# Questioning a nanobody against a bacterial glutaredoxin

The target is a glutaredoxin family protein from Weissella viridescens, possibly one domain of a longer chain. Glutaredoxins are small proteins that use cysteine chemistry to reduce disulfide bonds. The binder is a nanobody, a single antibody domain, numbered here straight along its chain.

All structures and outcomes below are computed: each verdict comes from a model's judgment of a predicted interface, and no experiment has tested it.

Target sequence: MEVTVYSKNNCGKCSFVKNNLKQFGVDFKEINVDEDDKERAKLNAKGISSMPYVEYEGGSFTGVDIIGLKAIKELANDL

Starting binder: QVQLQESGGGLVQPGGSLRLSCAASGSSISDYNMGWYRQPPGKQREWVATIFSDGDITYADSVKGRFAISRDNAKNTVYLQMNDLKPEDTAVYYCNAFRGERMSWGQGTQVTVSS

Here is the predicted structure of the unmutated complex.
Amino acid sequence: MEVTVYSKNNCGKCSFVKNNLKQFGVDFKEINVDEDDKERAKLNAKGISSMPYVEYEGGSFTGVDIIGLKAIKELANDL
Amino acid sequence: QVQLQESGGGLVQPGGSLRLSCAASGSSISDYNMGWYRQPPGKQREWVATIFSDGDITYADSVKGRFAISRDNAKNTVYLQMNDLKPEDTAVYYCNAFRGERMSWGQGTQVTVSS
């Protein structure tokens, strides 16, 4: 399962999401948009301006989304 | 860096209330995201509530409407007001703090809800 977390510097909500994924044993890619202007522009073009932004096989979400985090955990347990 | 000490746990009957406190030292909590976790007997630690440094609050579904997290930066303290307590709320409750990826944890305070 491929999970991508888009983050920014000094982002407690980003840290919360990453820590949850680590606790689930889920590997993820992190893209820090403060270090990648092209990725920031790409997200802005999609209407995504809030971090964290999480993409996974079952969908995507922004911010702290407990339902989304549970969905990722359940998908990881099926593998 | 930041050190945390929980208090306010105890024995309470179903339907009762408790207020947990988490006193912080070593650093001001104003820049920290603060949270509560709990570990029920024989189970893994589970998340309860978080108050972020920007003031946003989020709760686990099992406690929404019954628990309230708050902070008092002047007292360097975080609270968890627990109302309408149920036997399944029985656990050791831990306070935590983070502002990067490193989490600091307290020692825990026991809450027992029993008739």

The site lies mostly on target helices, from Gly12 to Gln23 and at Ile66 and Lys70, with Asn10, Cys11 and Val64 in loops. Phe16, Val64 and Ile66 offer greasy surface; Lys13, Lys18 and Lys70 bring positive charge. The starting binder, the incumbent at the outset, has no placement on the target that the model trusts, so its contacts can't be read.

## Threonine 50 to tryptophan, phenylalanine 98 to isoleucine

Up, down, or flat: where does predicted binding go when CDR2 gains a large ring at 50 and CDR3 loses one at 98?

Result: Down, by prediction, and the incumbent stays. Neither the old pair nor the new one has a reliable pose, so contacts can't explain the drop or divide the blame.

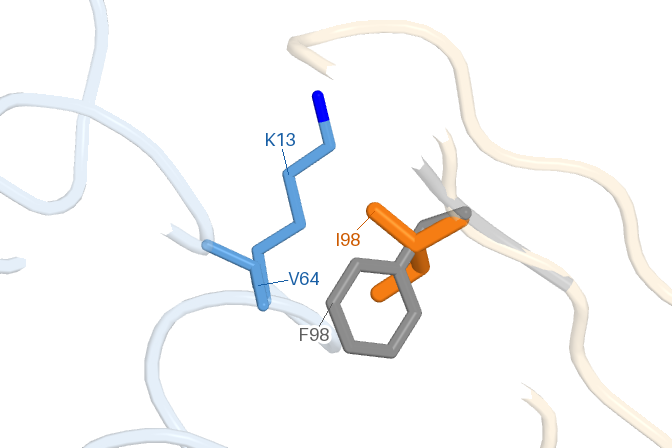
Phenylalanine 98 to isoleucine, with the old side chain gray, the new one orange and target residues Lys13 and Val64 blue; the old binder is laid onto the new pose. In every panel, a dashed line is a polar contact in that particular model; the text follows the consensus of the predictions, so the two can differ.

## Phenylalanine 52 to methionine, phenylalanine 98 to glutamate

Could this pair, one substitution in CDR2 and one in CDR3, weaken the interaction with the target?

Result: Yes, the model expects weaker binding, and the incumbent is kept. Two aromatic rings are gone, one replaced by a flexible chain and one by a negative charge. With no dependable pose before or after, the cause stays open.

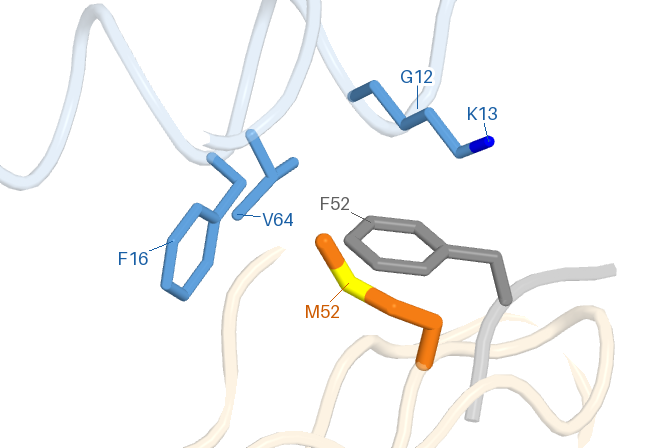
Phenylalanine 52 to methionine, with target residues Gly12, Lys13, Phe16 and Val64.

## Asparagine 33 to leucine, phenylalanine 52 to tyrosine, aspartate 56 to leucine

Would a greasier CDR1 and CDR2, plus a hydroxyl on the ring at 52, make the binder better?

Result: Probably not; it is predicted to be worse, and the incumbent holds. No contact is resolved at any of the three positions in either design, so the loss belongs to the trio.

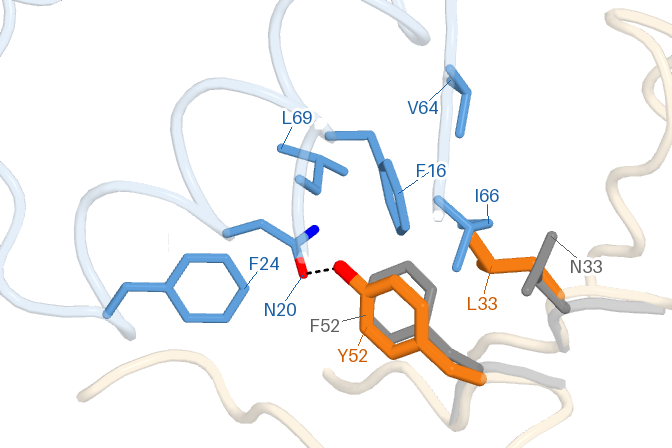
Phenylalanine 52 to tyrosine and asparagine 33 to leucine, with target residues Phe16, Asn20, Phe24, Val64, Ile66 and Leu69; the old binder is laid onto the new pose.

## Threonine 50 to methionine, methionine 103 to threonine

Could a longer greasy chain in CDR2, paired with a shorter polar one in CDR3, boost affinity for the target?

Result: No, it likely reduces binding, the model suggests, so the incumbent remains. Neither residue has a trusted contact before or after, and the two effects can't be separated.

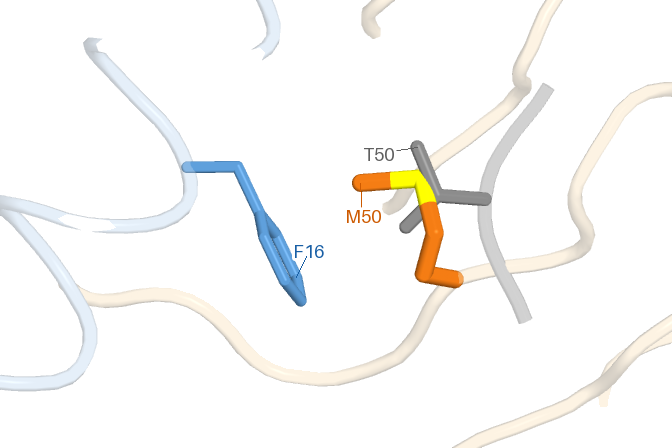
Threonine 50 to methionine, with target residue Phe16.

## Phenylalanine 52 to tyrosine, aspartate 56 to tyrosine

Up, down, or flat: what follows when CDR2 carries tyrosine at both positions?

Result: Down, by prediction; the incumbent is unchanged. The variant adds a ring at 56 and removes a negative charge there, but without a reliable pose neither change can be tied to a target residue.

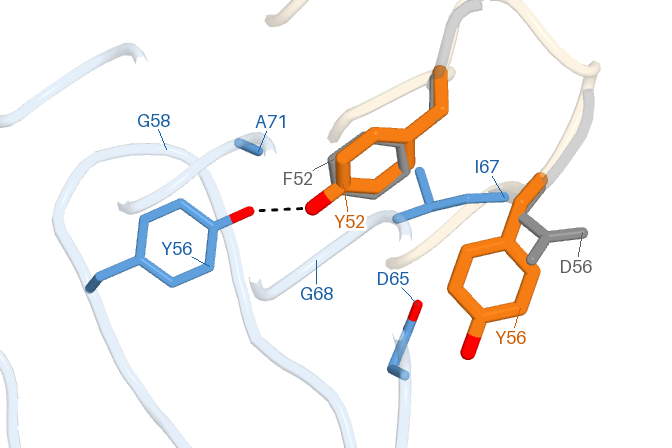
Phenylalanine 52 to tyrosine and aspartate 56 to tyrosine, with target residues Tyr56, Gly58, Asp65, Ile67, Gly68 and Ala71; the old binder is laid onto the new pose.

## Aspartate 56 to glutamine

Could this single CDR2 substitution, an acid exchanged for a neutral amide, weaken the interaction?

Result: Yes, it likely weakens it, according to the model, and the incumbent carries on. The substitution stands alone, so the loss is its own, but no settled contact shows why.

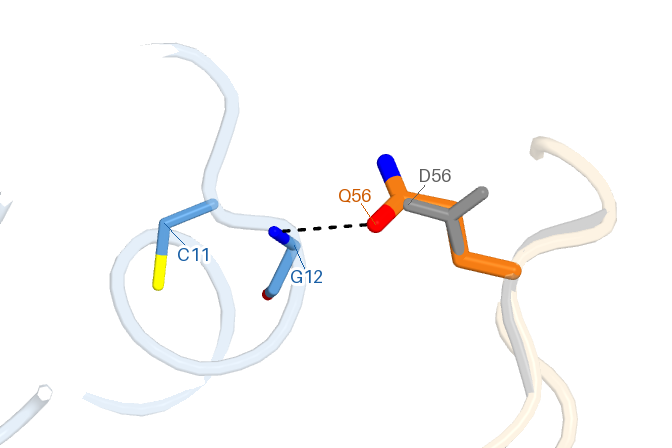
Aspartate 56 to glutamine, with target residues Cys11 and Gly12; the old binder is laid onto the new pose.

## Phenylalanine 52 to leucine

Would a smaller greasy side chain at this CDR2 position make the binder better?

Result: Probably not; the prediction is worse, and the incumbent stays. Leucine keeps the greasy character but not the aromatic ring, which may matter. The unresolved poses can't confirm it.

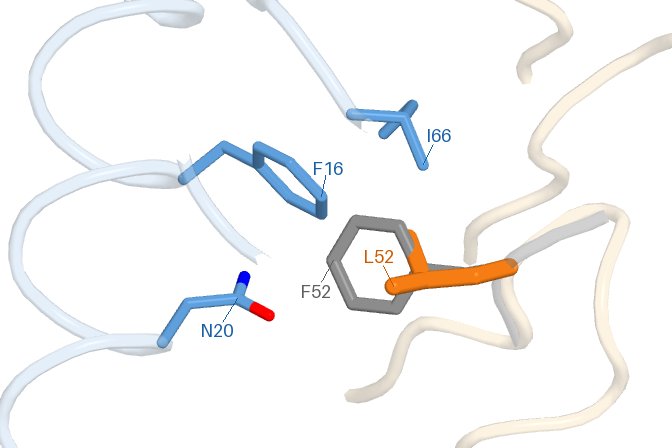
Phenylalanine 52 to leucine, with target residues Phe16, Asn20 and Ile66; the old binder is laid onto the new pose.

## Glycine 100 to serine

Could a small polar side chain in CDR3, where glycine has none, boost affinity?

Result: No, it likely reduces binding in the model's view, and the incumbent is retained. Glycine allows a backbone unusual freedom, but nothing visible at the interface shows whether that is the reason.

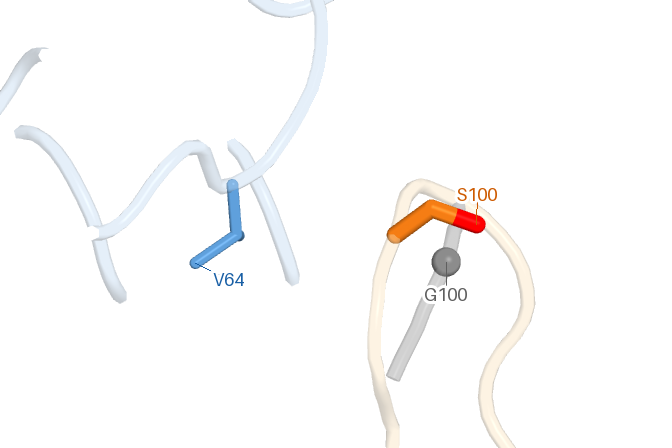
Glycine 100 to serine, with target residue Val64; the old binder is laid onto the new pose.

## Phenylalanine 52 to isoleucine

Up, down, or flat: what does a branched greasy chain do in place of the CDR2 ring?

Result: Down, by prediction, with the incumbent still in place. As with leucine, greasiness without the ring is not enough here, though again no trusted contact reveals the mechanism.

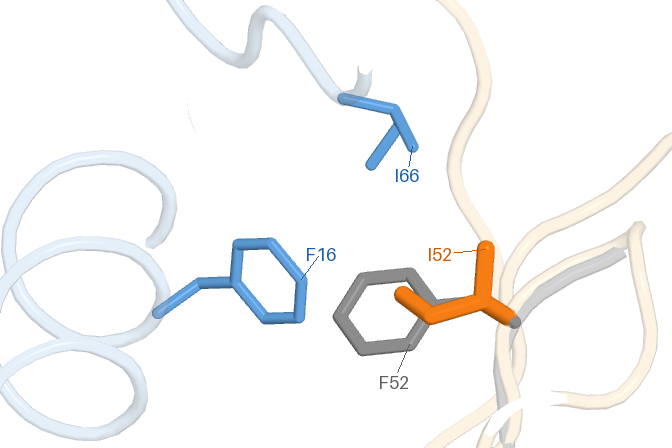
Phenylalanine 52 to isoleucine, with target residues Phe16 and Ile66; the old binder is laid onto the new pose.

## Aspartate 56 to tryptophan, phenylalanine 98 to histidine, glycine 100 to asparagine

Could one CDR2 substitution and two in CDR3 weaken the interaction with the target?

Result: Yes, weaker binding is predicted, and the incumbent is kept. All three positions lack a dependable placement before and after, so no single substitution can be held responsible.

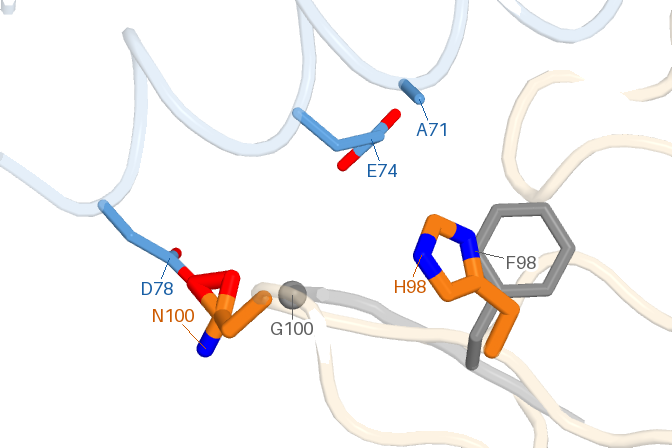
Phenylalanine 98 to histidine and glycine 100 to asparagine, with target residues Ala71, Glu74 and Asp78; the old binder is laid onto the new pose.

## Threonine 50 to valine, threonine 58 to valine

Would replacing two CDR2 threonines with valines of similar size make the binder better?

Result: Probably, yes, and by a large predicted margin; this variant becomes the incumbent. A confident pose now exists, with Val50 against the target's Phe16 and Val58 against Phe16 and Ile66. Trading hydroxyls for greasy surface plausibly suits that patch, but the pair was tried together, so its shares are unknown.

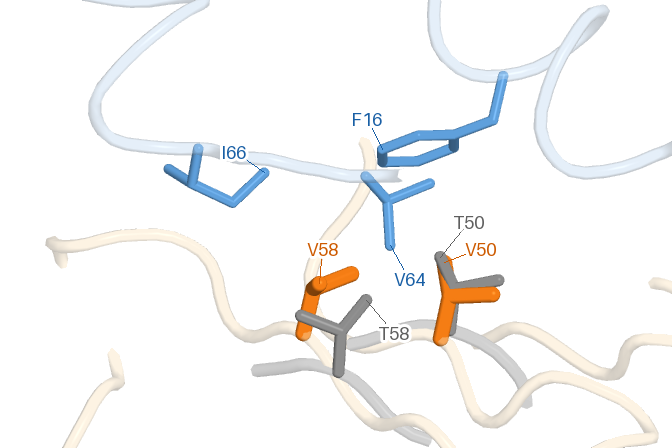
Threonine 58 to valine and threonine 50 to valine, with target residues Phe16, Val64 and Ile66.

## Asparagine 33 to leucine

Could leucine at this CDR1 position boost affinity, now tried alone on the new incumbent?

Result: No, it likely reduces binding, and the predicted fall is large; the incumbent stays. Asn33 makes only slight contact with the target's Gly12, and the variant has no reliable pose. So light a touch doesn't account for so big a loss.

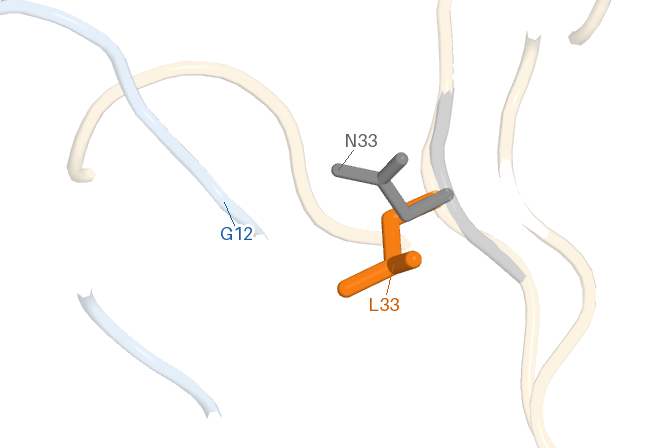
Asparagine 33 to leucine, with target residue Gly12; the variant is laid onto the earlier design's pose.

## Phenylalanine 52 to tyrosine, phenylalanine 98 to glutamine, arginine 99 to phenylalanine

Up, down, or flat: what happens when CDR2 changes at 52 and CDR3 at 98 and 99?

Result: Far down, by prediction, and the incumbent stands. Before, Phe52 nestles against Lys13, Phe16 and Val64, Phe98 rests on Gly12, and Arg99 shares a backbone-to-backbone hydrogen bond with Gly12. Afterward the model trusts none of this. Lost greasy contact may contribute, but the trio can't be untangled.

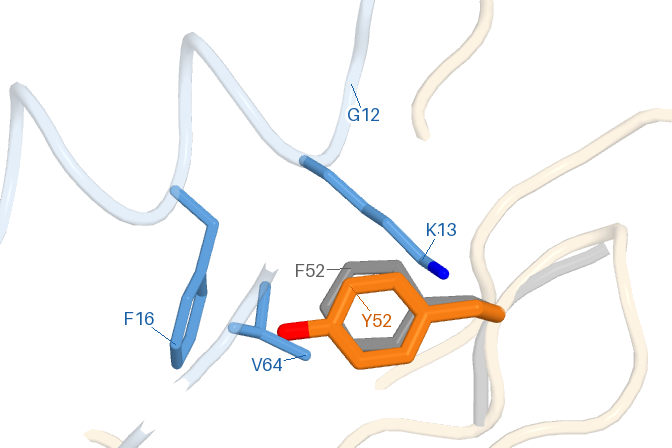
Phenylalanine 52 to tyrosine, with target residues Gly12, Lys13, Phe16 and Val64; the variant is laid onto the earlier design's pose.

## Phenylalanine 52 to glutamate

Could an acid in this CDR2 position, with the target's Lys13 nearby, weaken the interaction?

Result: Yes, a much weaker interaction is predicted, and the incumbent remains. Phe52's contacts with Lys13, Phe16 and Val64 give way to no dependable pose. A charged chain is probably a poor replacement for a greasy ring beside Phe16 and Val64, even with a lysine close by.

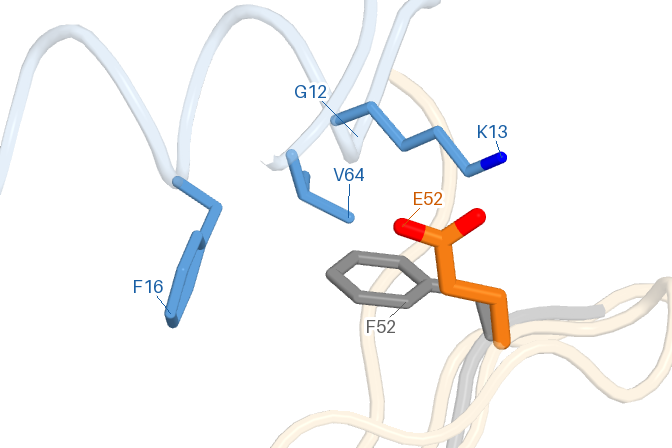
Phenylalanine 52 to glutamate, with target residues Gly12, Lys13, Phe16 and Val64; the variant is laid onto the earlier design's pose.

## Serine 53 to glutamine, glycine 100 to aspartate, glutamate 101 to aspartate

Would one CDR2 substitution and two CDR3 acids make the binder better?

Result: Probably, yes; the model ranks it better, and it becomes the incumbent. Residue 53 has no lasting target contact either way. Position 100 keeps its backbone hydrogen bond to Ser15. Asp101 keeps its own backbone bond to Ser15 and the salt bridge with Lys18, and its side chain adds a hydrogen bond to Ser15. That extra bond may help, but the gain belongs to the set.

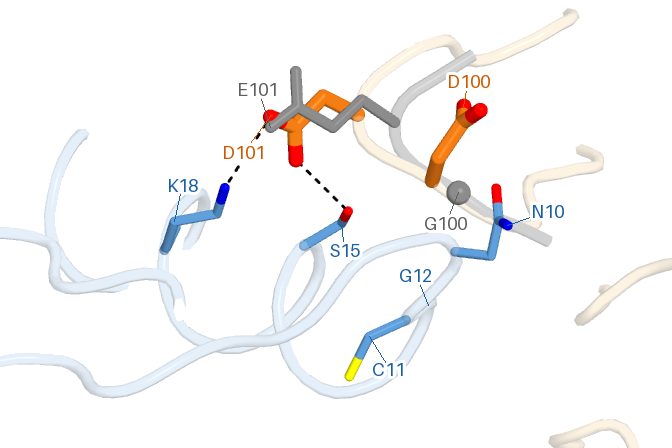
Glycine 100 to aspartate and glutamate 101 to aspartate, with target residues Asn10, Cys11, Gly12, Ser15 and Lys18.

## Asparagine 33 to aspartate, phenylalanine 52 to leucine

Could a CDR1 acid and a smaller CDR2 side chain boost affinity?

Result: No, it likely reduces binding, by a large predicted step, so the incumbent is kept. The slight touch of Asn33 on Gly12 and the packing of Phe52 on Lys13, Phe16 and Val64 both give way to an unreliable pose. Losing the ring may matter, though the pair hides each share.

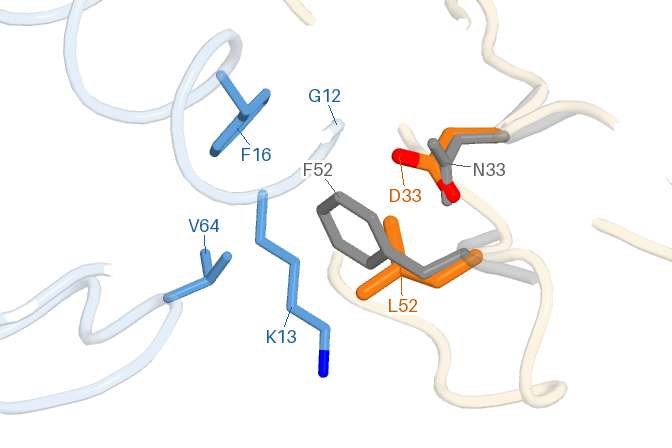
Phenylalanine 52 to leucine and asparagine 33 to aspartate, with target residues Gly12, Lys13, Phe16 and Val64; the variant is laid onto the earlier design's pose.

## Phenylalanine 52 to tyrosine, aspartate 54 to glutamate

Up, down, or flat: what if CDR2 keeps its ring and its negative charge, but each side chain grows?

Result: Far down, by prediction, and the incumbent holds. Phe52 had packed on Lys13, Phe16 and Val64, while Asp54 formed a salt bridge with Lys13; neither survives in a trusted pose. The added size may fit poorly, but the two substitutions came together.

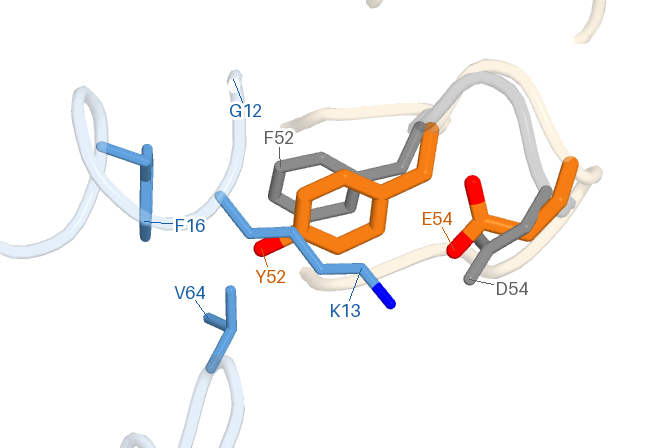
Phenylalanine 52 to tyrosine and aspartate 54 to glutamate, with target residues Gly12, Lys13, Phe16 and Val64; the variant is laid onto the earlier design's pose.

## Aspartate 56 to glutamine, on the current incumbent

Could this CDR2 substitution, seen earlier on the starting binder, weaken the interaction now?

Result: Unlikely; the model expects it to strengthen binding, and the variant becomes the incumbent. Asp56 had packed on Lys13 and paired with its charge. Gln56 instead hydrogen-bonds to Lys13 and, through its side chain, to the backbone of Val64. Reaching two partners may repay the lost salt bridge. Elsewhere, Phe98 gains contact with Phe16.

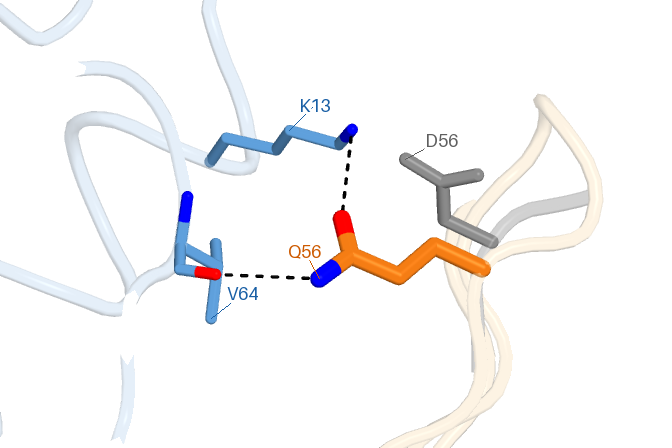
Aspartate 56 to glutamine, with target residues Lys13 and Val64.

## The overall best

That last variant is the best design of the series, predicted to be far better than the starting binder and placed with confidence.

Final binder: QVQLQESGGGLVQPGGSLRLSCAASGSSISDYNMGWYRQPPGKQREWVAVIFQDGQIVYADSVKGRFAISRDNAKNTVYLQMNDLKPEDTAVYYCNAFRDDRMSWGQGTQVTVSS

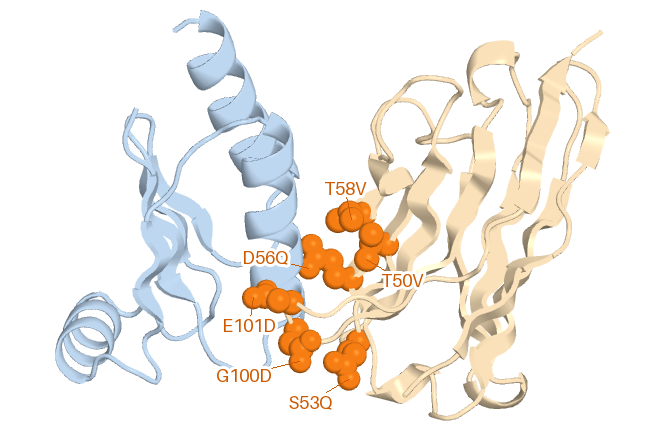
The whole final complex, with the target pale blue, the binder pale orange and the side chains that differ from the start shown as orange spheres.

## What this target wants from a binder

The predictions favor a greasy CDR2 core facing Phe16, Val64 and Ile66. Position 52 wants phenylalanine: leucine, isoleucine and glutamate each lost alone, and methionine and tyrosine lost in company. Valines at 50 and 58 are favored as a pair; tryptophan and methionine at 50 fared worse, though never alone. Position 98 probably wants phenylalanine too, since every replacement lost, always alongside other changes.

Around that core, the target's lysines favor acids. Asp54 pairs with Lys13 and Asp101 with Lys18; glutamate at 54 lost, but only together with tyrosine at 52. Aspartate at 100 arrived in a winning set, whereas serine lost alone on the starting binder. At 56, glutamine is favored only in the later background, a reminder that a verdict can change with its surroundings.

Asn33 is best left alone, though its contacts don't say why. Framework residues never varied here also contribute: Trp47 packs on Phe16 and Ile66 and hydrogen-bonds to Asn20, Asp61 pairs with Lys70, and the backbone of Arg45 bonds to Gln23. In CDR3, the backbone of Arg99 bonds to that of Cys11 and Gly12. Above all, the predictions advise against putting charge, or a greasy chain without a ring, at position 52.